# Editing a minibinder against a DUF6869 protein

The target was a DUF6869 domain-containing protein from Gammaproteobacteria, possibly one domain of a longer chain. Its site was mostly helical, with aromatic, small and acidic side chains bordered by loops. Every structure here was modelled, and each gain, loss or tie was a computed estimate, not a measurement.

Target sequence: MNALPELVSAYLIHYRSKDDALAWAYEAVDCAMHDLEHGVSLCLALIEAATNDAEIAYVASGPLEDLLTRVGCAAAEALEAPARRSSKVRLALSCVWLSPKASAYKKWYSLTQQYAYKNQGVGF

Starting 64-residue binder: NIYEELKEKLKDGSMSPLRVLFYLLQFLPISKELEKKIKKAIKNKPTEEEVIKIIKKVEEEDKQ

Predicted complex (target, then binder):
Amino acid sequence: MNALPELVSAYLIHYRSKDDALAWAYEAVDCAMHDLEHGVSLCLALIEAATNDAEIAYVASGPLEDLLTRVGCAAAEALEAPARRSSKVRLALSCVWLSPKASAYKKWYSLTQQYAYKNQGVGF
Amino acid sequence: NIYEELKEKLKDGSMSPLRVLFYLLQFLPISKELEKKIKKAIKNKPTEEEVIKIIKKVEEEDKQ
């Protein structure tokens, strides 16, 4: 947890600047998306640190989608309370693309239905 | 070749259209004209066919 703010910052700066020296953050975030608690915490921190809708969509289509795919329904369940509290989390969920076969699909879809948009794609 | 790999991942569903467009922006050399087109596509529910055309344009410019 002590490294969480550093990793969040490096990940988004890597997106903004394309600086290969920060590629370690891209890889570290990907590795974290196999763990429920760390992965959920990291995705939420990334979403909240995002400064615009494109950054939210970037986080959603990468690590958030990977978390929901790899960890599954438990990740979707953990995101319910954050989705109630944060429009940024709701926007991020609307940008995720999941297979109907994914274990997270029903819960994820239910969460997206609590918002104005009903599609799986870009909701800017 | 990265461009063929991206097209294959898009066609077999292992990467979404949105994910591919962000990959192009992040990791490939693109002109400002293409950057604007990719950003517009990101905002407008990109289709597989649209993204394949964009991959081809990025590849063509990269070869120059």

The binder approached mainly through its second helix, running from Leu18 and Arg19, near the target's Ser61 and Glu65, to Gln26 and Phe27, near the target's His14. A script chose the edits, applying each set to the baseline, the best design so far. Edited residues are always the binder's, and the partners they touch are the target's.

## Round 1: Leu25Phe, Leu28Phe

Leu25, in helix 2, made a backbone hydrogen bond to Lys18, while loop residue Leu28 had no steady partner. Predicted affinity rose, and this became the baseline. Phe25 kept the bond and added packing against Tyr15 and Lys18; Phe28 stayed clear of the target. The broader ring may have helped, but the edits were not separated.

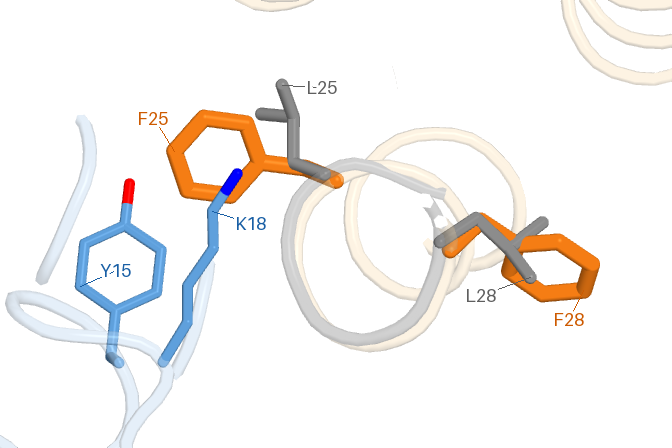
Leu25Phe and Leu28Phe with target Tyr15 and Lys18, showing old side chains in gray, new ones in orange and target residues in blue. Dashes in these pictures mark polar contacts in a single prediction; only those that persist from model to model count as bonds in the text.

## Round 2: Phe22Trp, Ile30Tyr

Phe22, midway along helix 2, lay against Tyr15, Ala57 and Tyr58, and loop residue Ile30 grazed Lys18. The modelled interface deteriorated sharply. Trp22 additionally reached Ala54 and Tyr30 hydrogen-bonded to Lys18, but salt bridges from binder Arg19 to Glu65 and binder Glu35 to Lys18 disappeared. Arg19 also came near the target's like-charged Arg70. The bulkier rings perhaps disturbed the charge pairing.

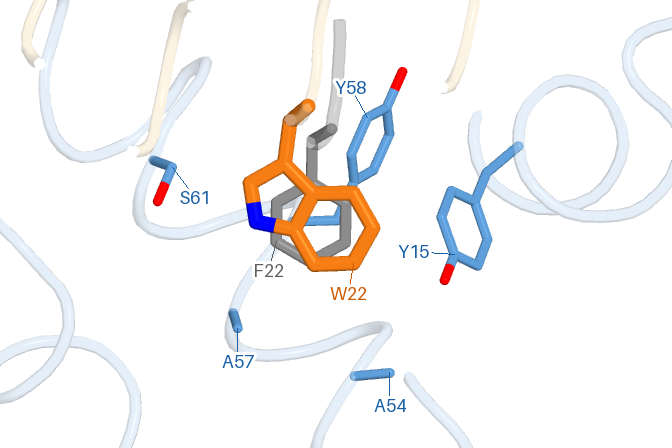
Phe22Trp amid target Tyr15, Ala54, Ala57 and Tyr58.

## Round 3: Tyr23Phe, Gln26Tyr

Tyr23 had no lasting contact, whereas Gln26 packed against His14 and hydrogen-bonded to its backbone and side chain. Predicted affinity fell steeply, and the binder could not be placed reliably. Glutamine's amide both donates and accepts hydrogen bonds, in a geometry tyrosine probably could not copy.

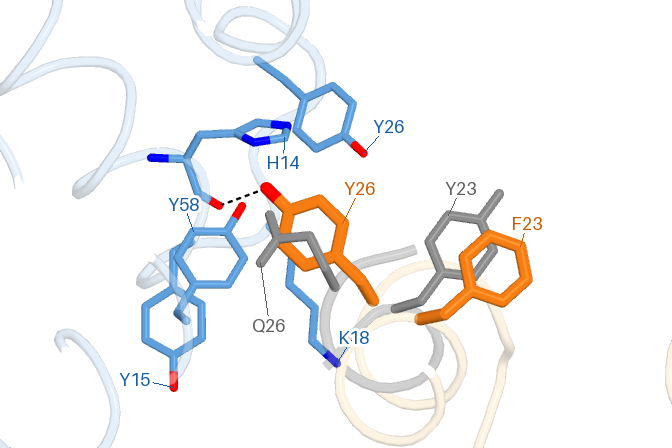
Gln26Tyr and Tyr23Phe with target His14, Tyr15 and Tyr26.

## Round 4: Leu18Arg, Gln26Arg, Lys32Glu, Ile42Leu

Leu18 rested on Ser61 and Gln26 held His14. In helix 3, Lys32 had no partner and Ile42 brushed Val122 and Phe124. The variant was expected to be a much weaker binder. No dependable pose emerged, but long, charged arginines plausibly suited neither helix 2 position.

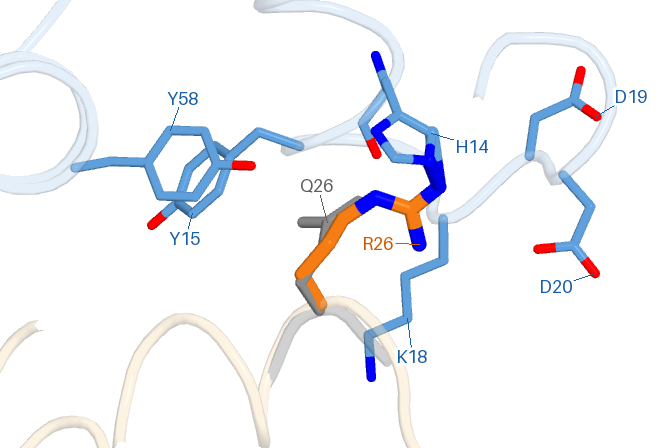
Gln26Arg near target His14, Tyr15 and Lys18.

## Round 5: Leu18Ile, Phe22Ile

Leu18 touched Ser61, and Phe22 occupied the Tyr15, Ala57 and Tyr58 patch. Predicted affinity was far lower, with the docking uncertain. Both positions stayed hydrophobic, so shape may have mattered: isoleucine branches near the backbone and lacks a flat ring.

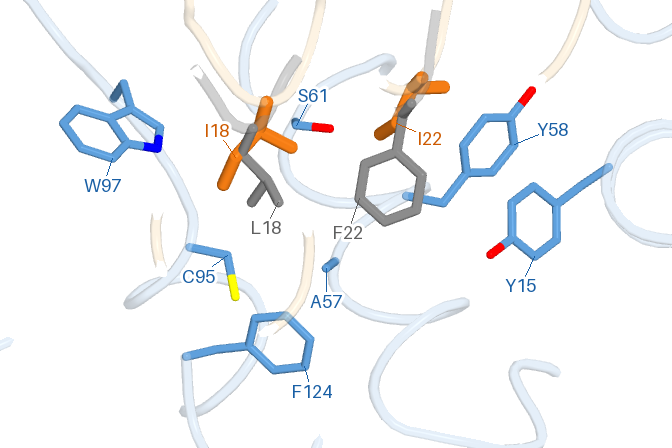
Phe22Ile and Leu18Ile with target Tyr15, Tyr58, Ser61 and Cys95.

## Round 6: Gly13Tyr, Phe22Thr, Tyr23Leu, Phe25Gln

Loop residue Gly13 skimmed Trp97, Tyr23 had no partner, and Phe22 and Phe25 both leaned on Tyr15. The set was predicted to weaken binding greatly. The model found no convincing arrangement, possibly because polar replacements stripped the aromatic cover from Tyr15.

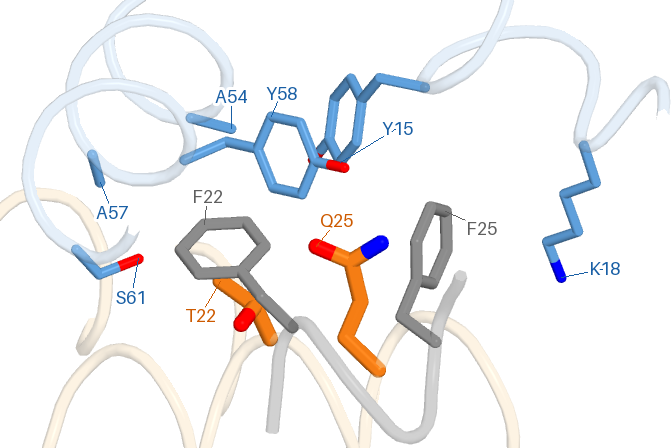
Phe22Thr and Phe25Gln beside target Tyr15, Lys18 and Tyr58.

## Round 7: Arg19Gln, Phe22Gln, Gln26Arg, Thr47Ala

Arg19 formed salt bridges with Glu65 and Asp66, packed against Ser61 and hydrogen-bonded to its backbone. Phe22 met the tyrosines, Gln26 met His14, and loop residue Thr47 had no steady contact. Predicted affinity fell heavily, leaving no trustworthy pose. With charge, ring and amide all replaced, no single cause could be assigned.

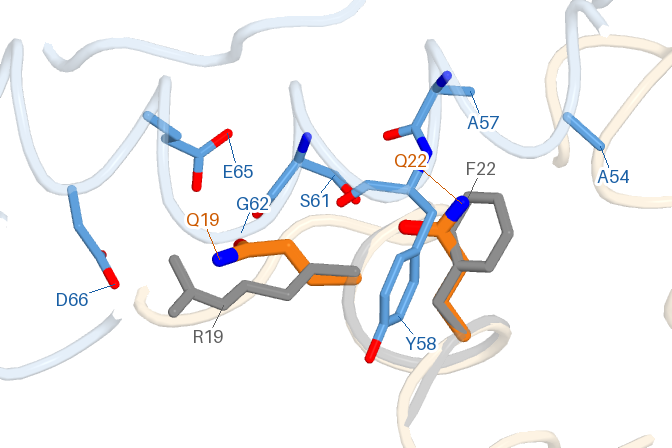
Phe22Gln and Arg19Gln, laid onto the earlier design's pose, with target Tyr58, Glu65 and Asp66.

## Round 8: Phe25Glu, Gln26Lys

Phe25 covered Tyr15 and Lys18, next to Gln26 on His14. A much weaker binder was expected, and its placement was unresolved. Glutamate offers little nonpolar surface and lysine's side chain cannot accept a hydrogen bond, so either could have contributed.

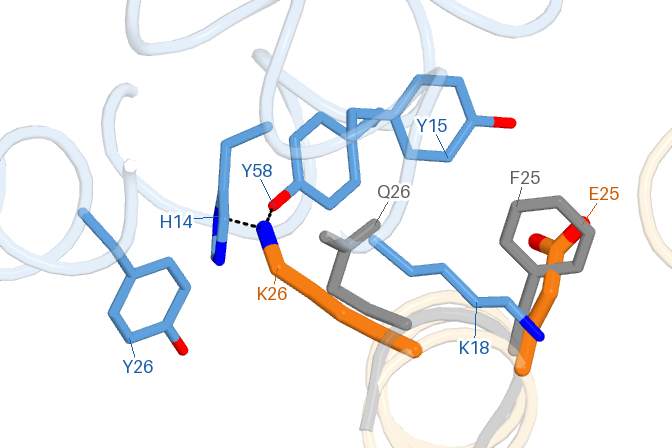
Gln26Lys and Phe25Glu near target His14, Tyr15 and Lys18.

## Round 9: Lys11Ile, Phe25Leu, Lys45Pro, Glu50Thr

Of these residues, only Phe25 steadily engaged the target, at Tyr15 and Lys18. Predicted affinity was essentially unchanged, and the baseline stayed. Leu25 kept only the backbone bond, binder Glu35 lost its bridge to Lys18, and Pro45 gained packing against Gly123. These changes may have cancelled, or each mattered little.

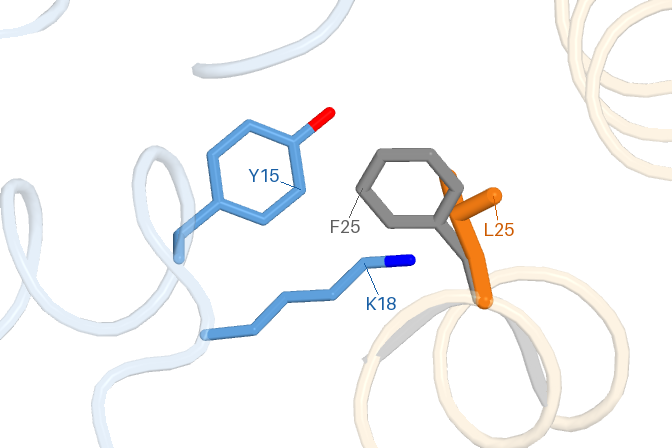
Phe25Leu beside target Tyr15 and Lys18.

## Round 10: Gly13Pro, Phe22Val

Gly13 lightly touched Trp97, while Phe22 spanned Tyr15, Ala57 and Tyr58. The modelled interface deteriorated severely. Pro13 made a backbone hydrogen bond to Trp97, but Val22 reached only Tyr58. The pose shifted, and binder Gln26 left His14 for the target's Tyr26 and Tyr58. Together with round 2, this suggested that position 22 needed phenylalanine's particular size and shape.

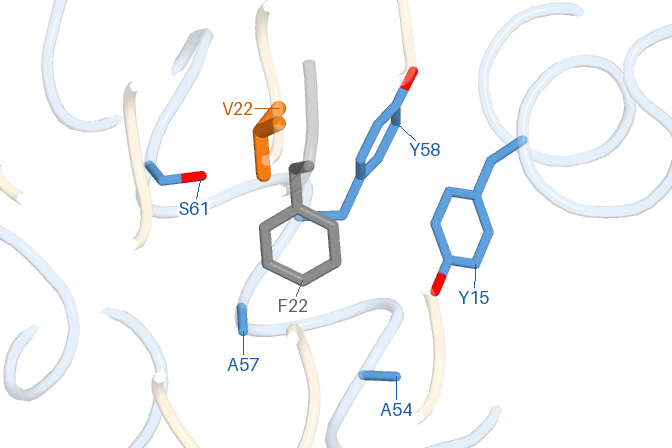
Phe22Val with target Tyr15, Ala57 and Tyr58.

## Round 11: Ser16Pro, Leu18Gln, Gln26Arg, Lys43Arg

Loop residue Ser16 lay against Trp97, Leu18 against Ser61 and Gln26 against His14; Lys43 just reached Gly121 and Val122. Predicted affinity was much lower, without a credible docking. Losing the amide at 26 was again a suspect, as was the added polarity at 18.

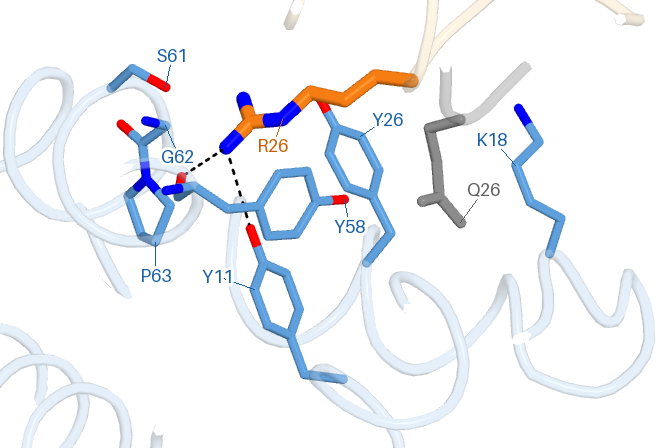
Gln26Arg with target Lys18, Tyr26 and Tyr58.

## Round 12: Phe27Tyr, Lys45His

Phe27 nestled against His14 and Tyr26, and loop residue Lys45 had no stable partner. The pair was predicted to weaken binding substantially. Tyr27 only grazed those residues, and His45 found no partner. Binder Gln26 lost its packing and side-chain bond with His14, and binder Glu35 its bridge to Lys18. The added hydroxyl may have fitted poorly and unsettled its neighbor.

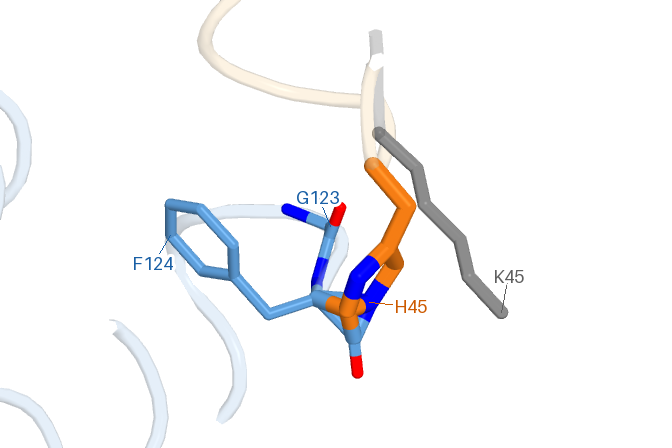
Lys45His near target Gly123 and Phe124.

## Round 13: Phe25Leu, Lys43Asp

Phe25 lay across Tyr15 and Lys18, and Lys43 skirted Gly121 and Val122. Predicted affinity held about level, so the baseline remained. Leu25 retained the backbone bond, and Asp43 brushed Ala54. This second tie with leucine argued against crediting round 1 to Phe25 alone.

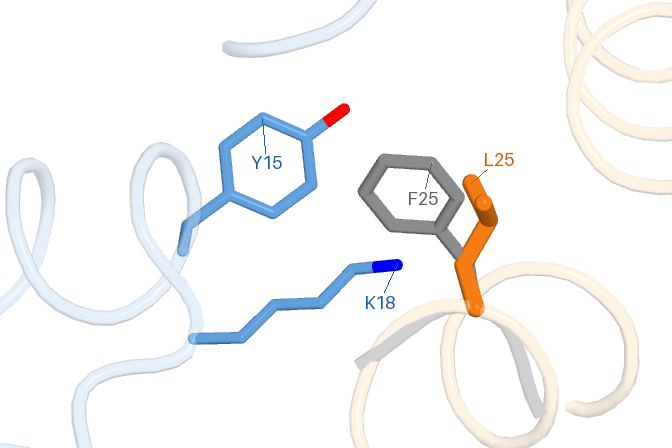
Phe25Leu next to target Tyr15 and Lys18.

## Round 14: Lys39Gln, Lys45Asn

Neither Lys39, in helix 3, nor Lys45, in the following loop, touched the target steadily. Predicted affinity rose, and both edits were carried forward. The replacements made no steady contacts either, leaving the gain unexplained by the interface.

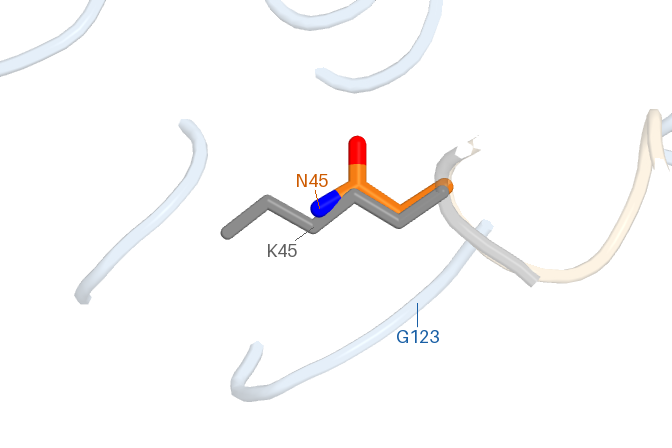
Lys45Asn near target Gly123.

## Round 15: Leu34Ile, Lys57Leu, Val58Ala, Asp62Ala

Leu34 sat in helix 3 and the others in helix 4, all without steady target partners. The modelled interface improved, making this the baseline. The new side chains also stayed off the target, but binder Gln39 now hydrogen-bonded to Tyr15. Subtle repacking of the binder may have positioned it.

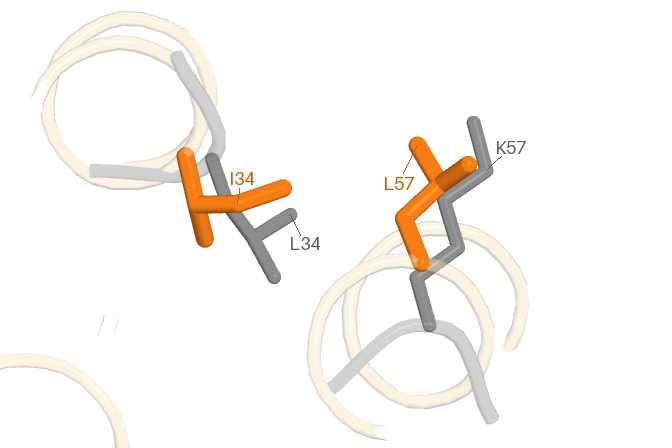
Leu34Ile and Lys57Leu, with no target residue close enough to draw.

## Round 16: Arg19Gln, Gln26Lys

Arg19 paired with Glu65 and Asp66, and Gln26 with His14. Predicted affinity fell a long way, and no pose could be trusted. Neutral glutamine cannot form salt bridges, so polar attachments at both ends of helix 2 were probably compromised.

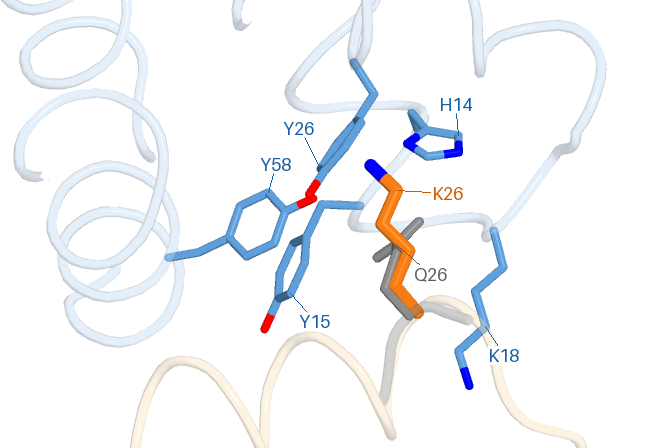
Gln26Lys, laid onto the earlier design's pose, with target His14 and Tyr15.

## Round 17: Arg19His, Phe27Val

Arg19 engaged Ser61 and the acidic pair, while Phe27 contacted His14 and Tyr26. This variant was expected to be a far weaker binder, and its position was uncertain. Histidine, shorter and mostly neutral, likely served the acids poorly, and valine lacked phenylalanine's reach.

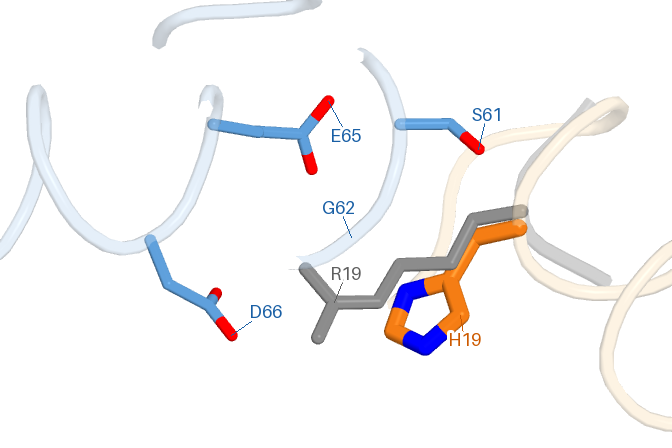
Arg19His, laid onto the earlier design's pose, with target Ser61, Glu65 and Asp66.

## The final design

The best design came from round 15 and carried Leu25Phe, Leu28Phe, Leu34Ile, Lys39Gln, Lys45Asn, Lys57Leu, Val58Ala and Asp62Ala. Its predicted affinity was far higher than the start's, and its interface was confidently modelled.

Final sequence: NIYEELKEKLKDGSMSPLRVLFYLFQFFPISKEIEKKIQKAIKNNPTEEEVIKIIKLAEEEAKQ

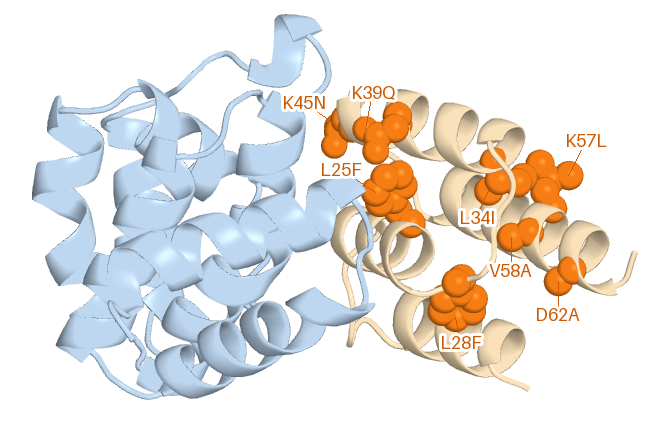
The final complex, with the target pale blue, the binder pale orange and side chains differing from the start as orange spheres.

## What this target wants

The predictions favored preserving the face of helix 2: Leu18 against the target's Ser61 and Cys95, a long cation at Arg19 for Glu65 and Asp66, Phe22 on Tyr15, Ala57 and Tyr58, the Gln26 amide at His14, and Phe27 against His14 and Tyr26. Position 25 accepted phenylalanine or leucine, both keeping the backbone bond to the target's Lys18.

Around that core in the final model, binder Ser16 and Pro17 met Trp97, Glu35 bridged to Lys18, Gln39 bonded to Tyr15, Ile42 and Lys43 packed against Phe124, and Asn45 made a backbone-to-backbone bond with Gly123.

The predictions disfavored resizing the ring at 22, removing the charge at 19, replacing Leu18, Gln26 or Phe27, and putting polar side chains at 25, although none of these edits was tested alone. The gains came from edits around an intact core, and extra contacts did not help when established ones were lost.